Q: The target is archaeal 30S ribosomal protein S8: MAQFDHLASMLNHIINSKRVRKHECQFRPSNKLLVKVLEIMKDGGYIEEVKQVKDSRGGAIGIKLGKLNFCKAIKPRFNVKKENFDKYVRRYLPSRNLGIIIVSTTKGLMTHEEAIEQNLGGRLLAFCY

The starting minibinder is: DELAFSPAGRAIYERLKRKYDRGEAATEAELAEFWHQIERDEREMQARGEDSERLWDQFEIYQLEFANPQ

Co-folded model of the target and the binder:
Amino acid sequence: MAQFDHLASMLNHIINSKRVRKHECQFRPSNKLLVKVLEIMKDGGYIEEVKQVKDSRGGAIGIKLGKLNFCKAIKPRFNVKKENFDKYVRRYLPSRNLGIIIVSTTKGLMTHEEAIEQNLGGRLLAFCY
Amino acid sequence: DELAFSPAGRAIYERLKRKYDRGEAATEAELAEFWHQIERDEREMQARGEDSERLWDQFEIYQLEFANPQ
Repeated sequence: MAQFDHLASMLNHIINSKRVRKHECQFRPSNKLLVKVLEIMKDGGYIEEVKQVKDSRGGAIGIKLGKLNFCKAIKPRFNVKKENFDKYVRRYLPSRNLGIIIVSTTKGLMTHEEAIEQNLGGRLLAFCY
Repeated sequence: DELAFSPAGRAIYERLKRKYDRGEAATEAELAEFWHQIERDEREMQARGEDSERLWDQFEIYQLEFANPQ
């Protein structure tokens, strides 16, 4: 109970839904962190649509799945210096040119490529490809 | 939900919440200050043998909110 990890749970739900060949799924609860992660995945084509469903139970996220092979939260959330992303790209992604790592930085959530471009380090949250 | 921040982290949260409530976005410098306070809070939690994941999860939500008060 006290160790809820909504990001890990949502990403597990997404990949489990994909594995049973669903085209969409829903996750509860909704919060801005989860929505932002999904929007980054959408920008990369891994998620087709993200929509918030408001109801009396605190809201849910409707998720239309895209071209996604795998996704997972990163544990522990390694704190990575701006010059050290390559090690984690090799660890988590199938190649340097495929997939994204989602990074929490002092300027918000972004992909590892965006963080490198902005000369920022940060904490690794999740990856997908 | 119950805030996981230390007293010092909560003070920064409350300052930025007041800006948010009046529609004013936190600056990059203010959000960086908050980030660095969360790092201090994490070190104190780790010294007590406590997991800091709720601390960072809450911070990341509020970082997004305070940067975009809409």

A: Every structure and binding effect discussed here is predicted, not measured.

Q: The first design makes the binder substitutions W35->N, I61->L and E65->W. W35 rests against target S104, T105, T106 and R123, I61 grazes target N31 and L33, and E65 meets target K32. Is it expected to keep, gain or lose binding?

A: It is likely to lose binding, and no reliable bound arrangement emerges. Removing the broad tryptophan ring may contribute, but the substitutions cannot be separated. The starting sequence remains the working design.

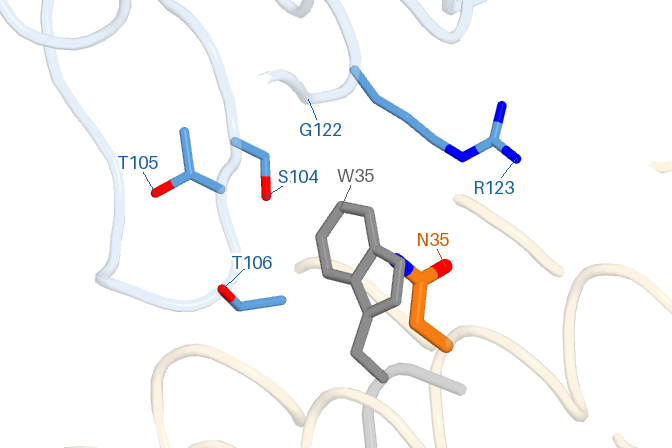
W35->N is shown with the old side chain gray, the new one orange, and target residues, including T105, T106 and R123, blue. Only one of the repeated predictions is pictured each time, with dashes for its possible hydrogen bonds; the text follows the consensus of the predictions, so the two can differ.

Q: Next come E28->D, E53->S and E65->P. E28 and E53 form salt bridges with target K107 and K75, respectively, and E65 touches target K32. True or false: predicted binding falls below the working design's.

A: True, so it is dropped. Its placement is uncertain. Proline may disturb the binder's third helix, though either other substitution could matter.

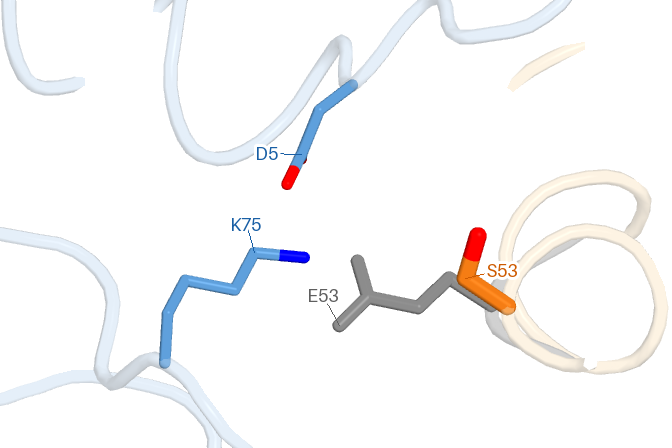
E53->S, overlaid on the earlier pose, appears with target D5 and K75.

Q: Binder E60 pairs with target R77 and hydrogen-bonds to S104, while L64 lies against target L33 and K36. What happens to affinity with W35->I, E60->L, L64->E and E65->W?

A: Predicted affinity falls, with no dependable docking, and the working design stays. Shrinking the ring and charging a hydrophobic contact could both be costly.

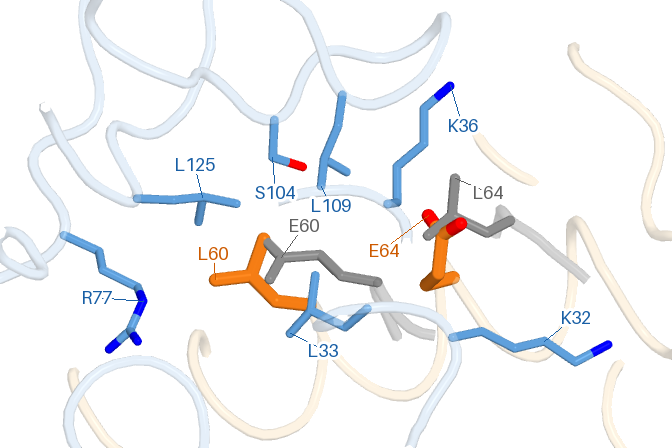
E60->L and L64->E appear with target L33, K36, R77 and S104.

Q: Binder D57 forms a salt bridge with target R77 but sits near the target's like-charged D5. Can D57->K be regarded as beneficial?

A: No, it is predicted to be inconsequential and is not kept. Lysine leans on target R77, while binder E28 loses its salt bridge and E60 its hydrogen bond. Relieving repulsion may offset those lost attractions.

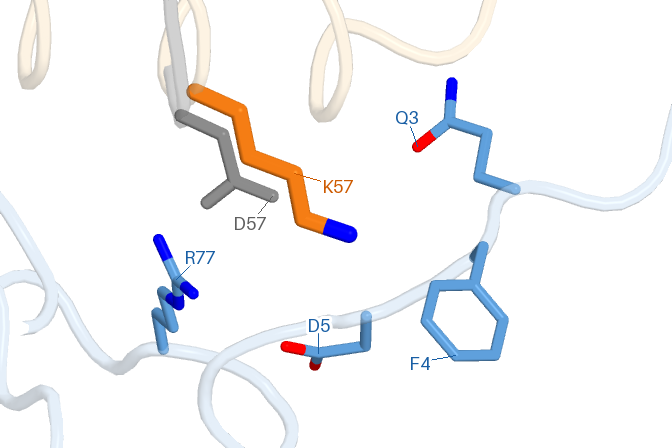
D57->K appears with target D5 and R77.

Q: Where does W35->Y, which changes the ring lying on target S104, T105, T106 and R123, land relative to the working design?

A: On par in the predictions, so W35 stays. Tyrosine contacts only the two target threonines, and binder E28 lets go of target K107. A smaller aromatic ring apparently covers enough of this patch.

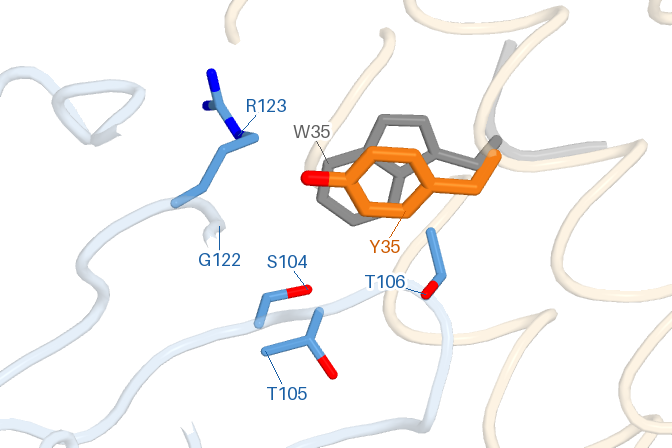
W35->Y appears with target S104, T105, T106 and R123.

Q: Y20, in the binder's first helix, only brushes target K32. Should Y20->W keep, gain or lose binding?

A: It is likely to keep it, and is not adopted. Tryptophan finds no lasting contact, suggesting a peripheral position. Binder E28 again releases target K107, so that bridge looks dispensable.

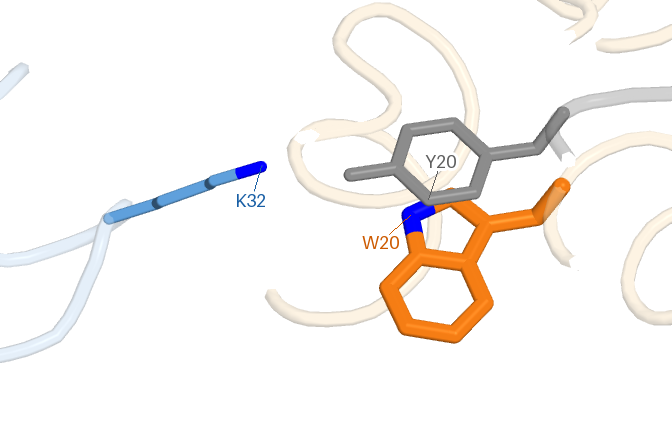
Y20->W appears with target K32.

Q: Now take Y20->D, E42->W, W56->V and E60->M. Binder W56 rests on target R123, which E42 only skims. True or false: this binds less well than the working design.

A: True, as modelled, and it is discarded. No convincing complex forms. Losing both W56's broad surface and E60's polar contacts is a plausible cause.

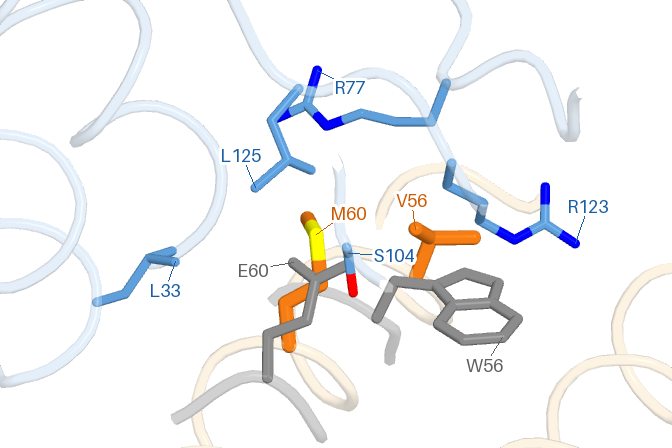
E60->M and W56->V appear with target R77, S104 and R123.

Q: What happens to affinity with Y20->D, E53->Y, I61->Q and E65->R? E53 pairs with target K75, and the others border target N31, K32 and L33.

A: Computed affinity falls, leaving the working design unchanged. The binding geometry is unresolved, but replacing two acids near target lysines may spoil the charge match.

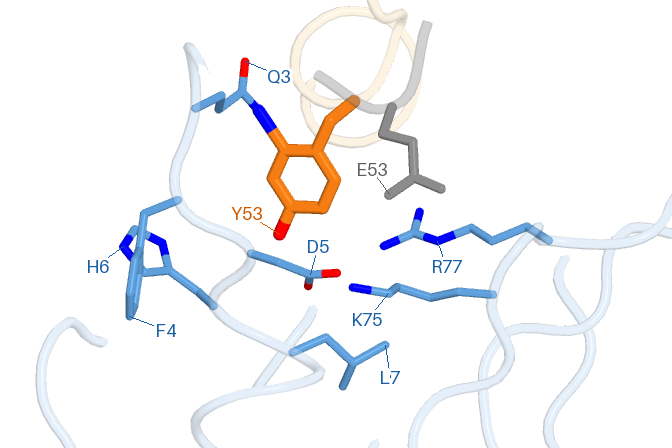
E53->Y appears with target D5, K75 and R77.

Q: Can T27->S, D57->L and E60->L be regarded as beneficial? Binder T27 is a loop residue without steady target contact, and both acids pair with target R77.

A: Yes, they are predicted to help, and this becomes the working design. S27 stays clear, L57 meets target D5, and L60 meets target L33 and L125. Binder E53 now pairs with target R77, A32 touches target T106, and E39 hydrogen-bonds to target N79. These new contacts may outweigh those lost, though no single substitution earns the credit.

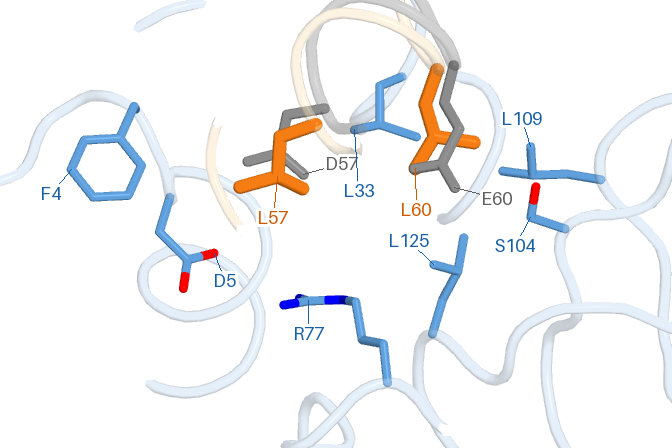
E60->L and D57->L appear with target D5, L33, R77 and L125.

Q: Where does L60->E land, replacing the leucine against target L33 and L125 with the original glutamate?

A: Far above the working design in predicted binding, so it takes over. E60 hydrogen-bonds to target S104 and, like binder E53, pairs with target R123. Binder Q63 gains a bond to the target's T106 backbone. A carboxylate seems to suit this polar site, suggesting the previous gain came despite L60.

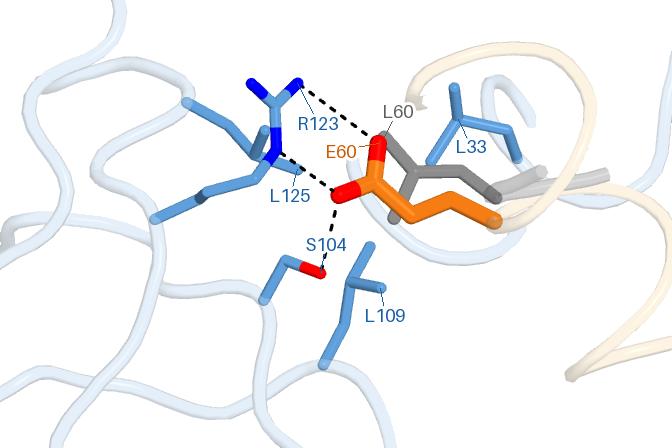
L60->E appears with target L33, S104 and R123.

Q: Binder E53 now bridges target R77 and R123, L57 touches target D5, and E60 holds target S104 and R123. Is a design with E53->K, L57->Q and E60->R expected to keep, gain or lose binding?

A: It is likely to lose a great deal and is set aside. It cannot be placed reliably, plausibly because positive side chains would face the target's arginines.

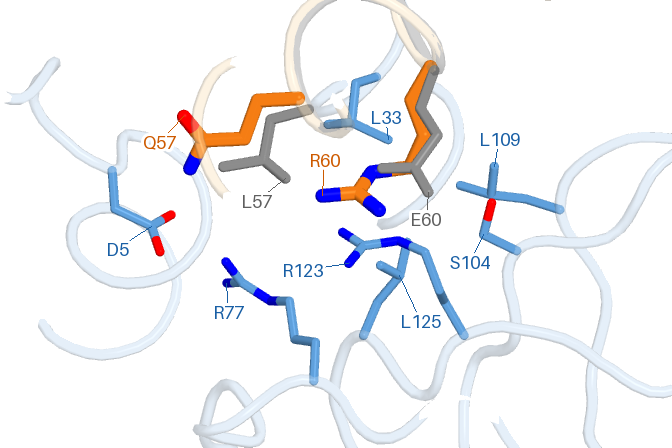
E60->R and L57->Q, overlaid on the earlier pose, appear with target D5, R77 and R123.

Q: Binder Q63 hydrogen-bonds to the backbone of target T105 and T106. True or false: Q63->R weakens binding.

A: False; it is predicted to bind about as well, and Q63 stays. Arginine bonds to target S104 and the T105 backbone and touches G108. Binder W35 gains contact with target R123, while binder E60 and I61 lose some packing. It looks like an even trade.

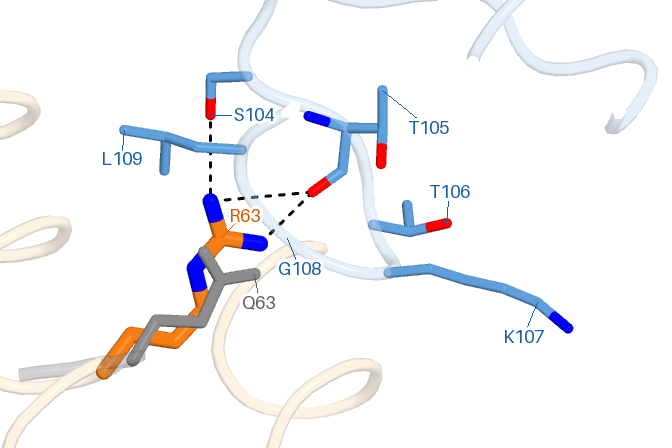
Q63->R appears with target S104, T105, T106 and G108.

Q: What happens to affinity with F34->W, L57->D, Q63->R and L64->A? F34 has no steady target partner, L57 meets target D5, Q63 holds the target backbone, and L64 covers target K32, L33 and K36.

A: Predicted affinity rises, making this the working design. The binder shifts: D57 meets target F4, R63 bonds to target S104 and the T105 backbone, and A64 sits against target K32 and L33. W34 makes no steady contact. Binder E65 gains a salt bridge to target K32 and a hydrogen bond to its backbone. The smaller alanine may let the helix settle differently, but its effect is not isolated.

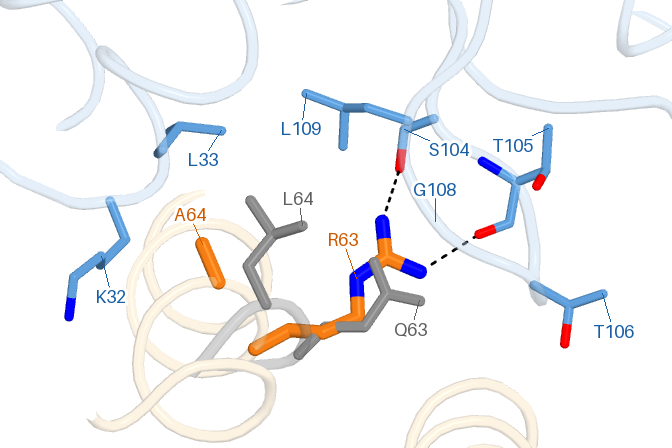
Q63->R and L64->A appear with target K32, L33, S104 and T105.

Q: Can E42->Y, D57->H, E60->M and R63->F be considered beneficial? E42 lacks a steady partner, D57 touches target F4, and E60 and R63 both bond to target S104.

A: No, they are predicted to be strongly detrimental and are not retained. No trustworthy pose emerges. Methionine and phenylalanine cannot reproduce those hydrogen bonds, which probably contributes.

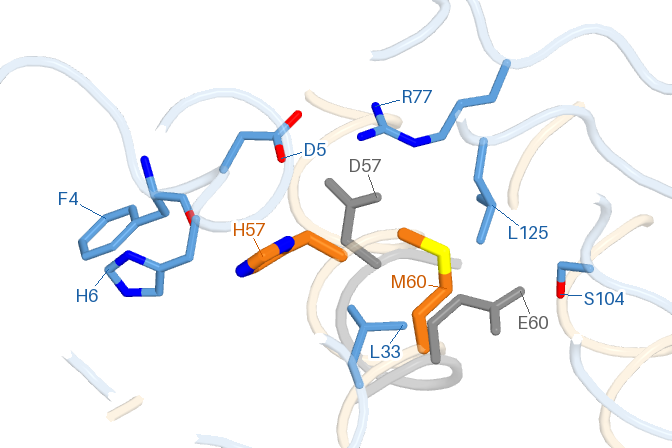
E60->M and D57->H appear with target F4, L33 and S104.

Q: Where does a design with S52->A, D57->H and E65->S land? S52 sits in a binder loop without lasting target contact, D57 lies on target F4, and E65 grips target K32.

A: Far below the working design in the predictions, so nothing changes. A52 stays clear, H57 bonds to the target's F4 backbone, and binder E28 touches target K107, but S65 scarcely reaches target K32. Losing that anchor may be the main cost, although the other substitutions could share it.

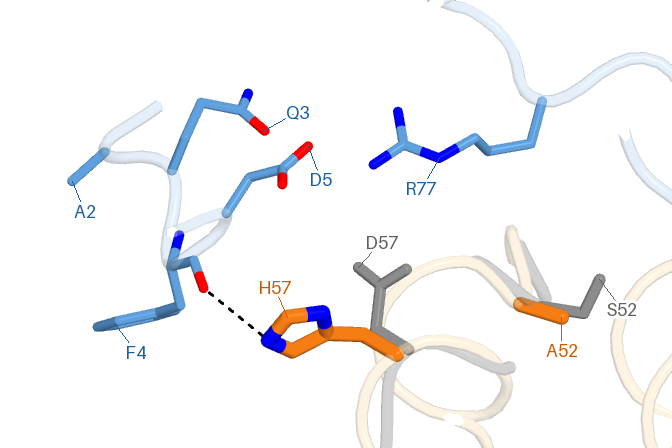
D57->H and S52->A appear with target F4, D5 and R77.

Q: Binder A32 lightly touches target T106, I61 target Q3 and L33, and P69 target K32. Should A32->Q, I61->M and P69->Y keep, gain or lose binding?

A: They are likely to lose binding and are left out. Q32 and M61 make only glancing contacts, while Y69 rests on target K36. Target K32 loses its salt bridge with binder E65 and its hydrogen bond with the binder's N68 backbone, which may outweigh the new packing.

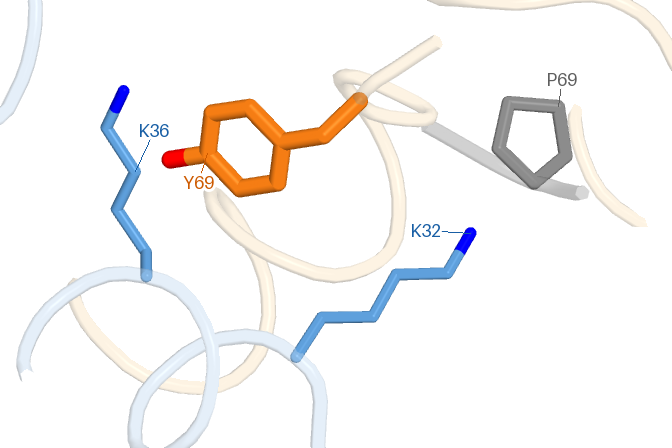
P69->Y, with the old binder overlaid on the new pose, appears with target K32 and K36.

Q: Which design is best overall?

A: The one carrying T27->S, F34->W, Q63->R and L64->A, predicted to bind far better than the start, with a confidently modelled interface: DELAFSPAGRAIYERLKRKYDRGEAASEAELAEWWHQIERDEREMQARGEDSERLWDQFEIYRAEFANPQ

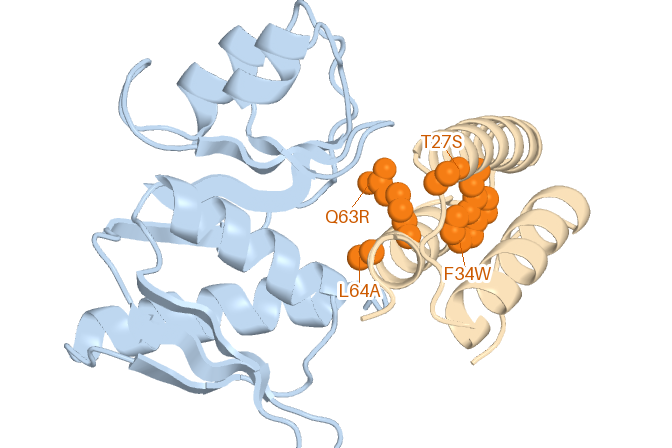
The final complex shows the target pale blue, the binder pale orange, and side chains differing from the start as orange spheres.

Q: What does this target want from a binder?

A: The predictions most clearly favor glutamate at binder position 60, hydrogen-bonding to target S104 beside F4 and L33. They support an aromatic ring at 35, tryptophan or tyrosine, over target T105 and T106, and a hydrogen-bond donor at 63, glutamine or arginine, for the target backbone there.

With evidence only from combined substitutions, they also favor binder W56 against target R123, a small residue at 64 against target K32 and L33, and E65 holding target K32 alongside the binder's N68 backbone. Binder position 57 accepts varied side chains, though both designs with histidine there fare much worse.

The predictions argue against making binder positions 53 and 60 positive together, putting a nonpolar residue at 60 or proline in the third helix, and loosening the hold on target K32.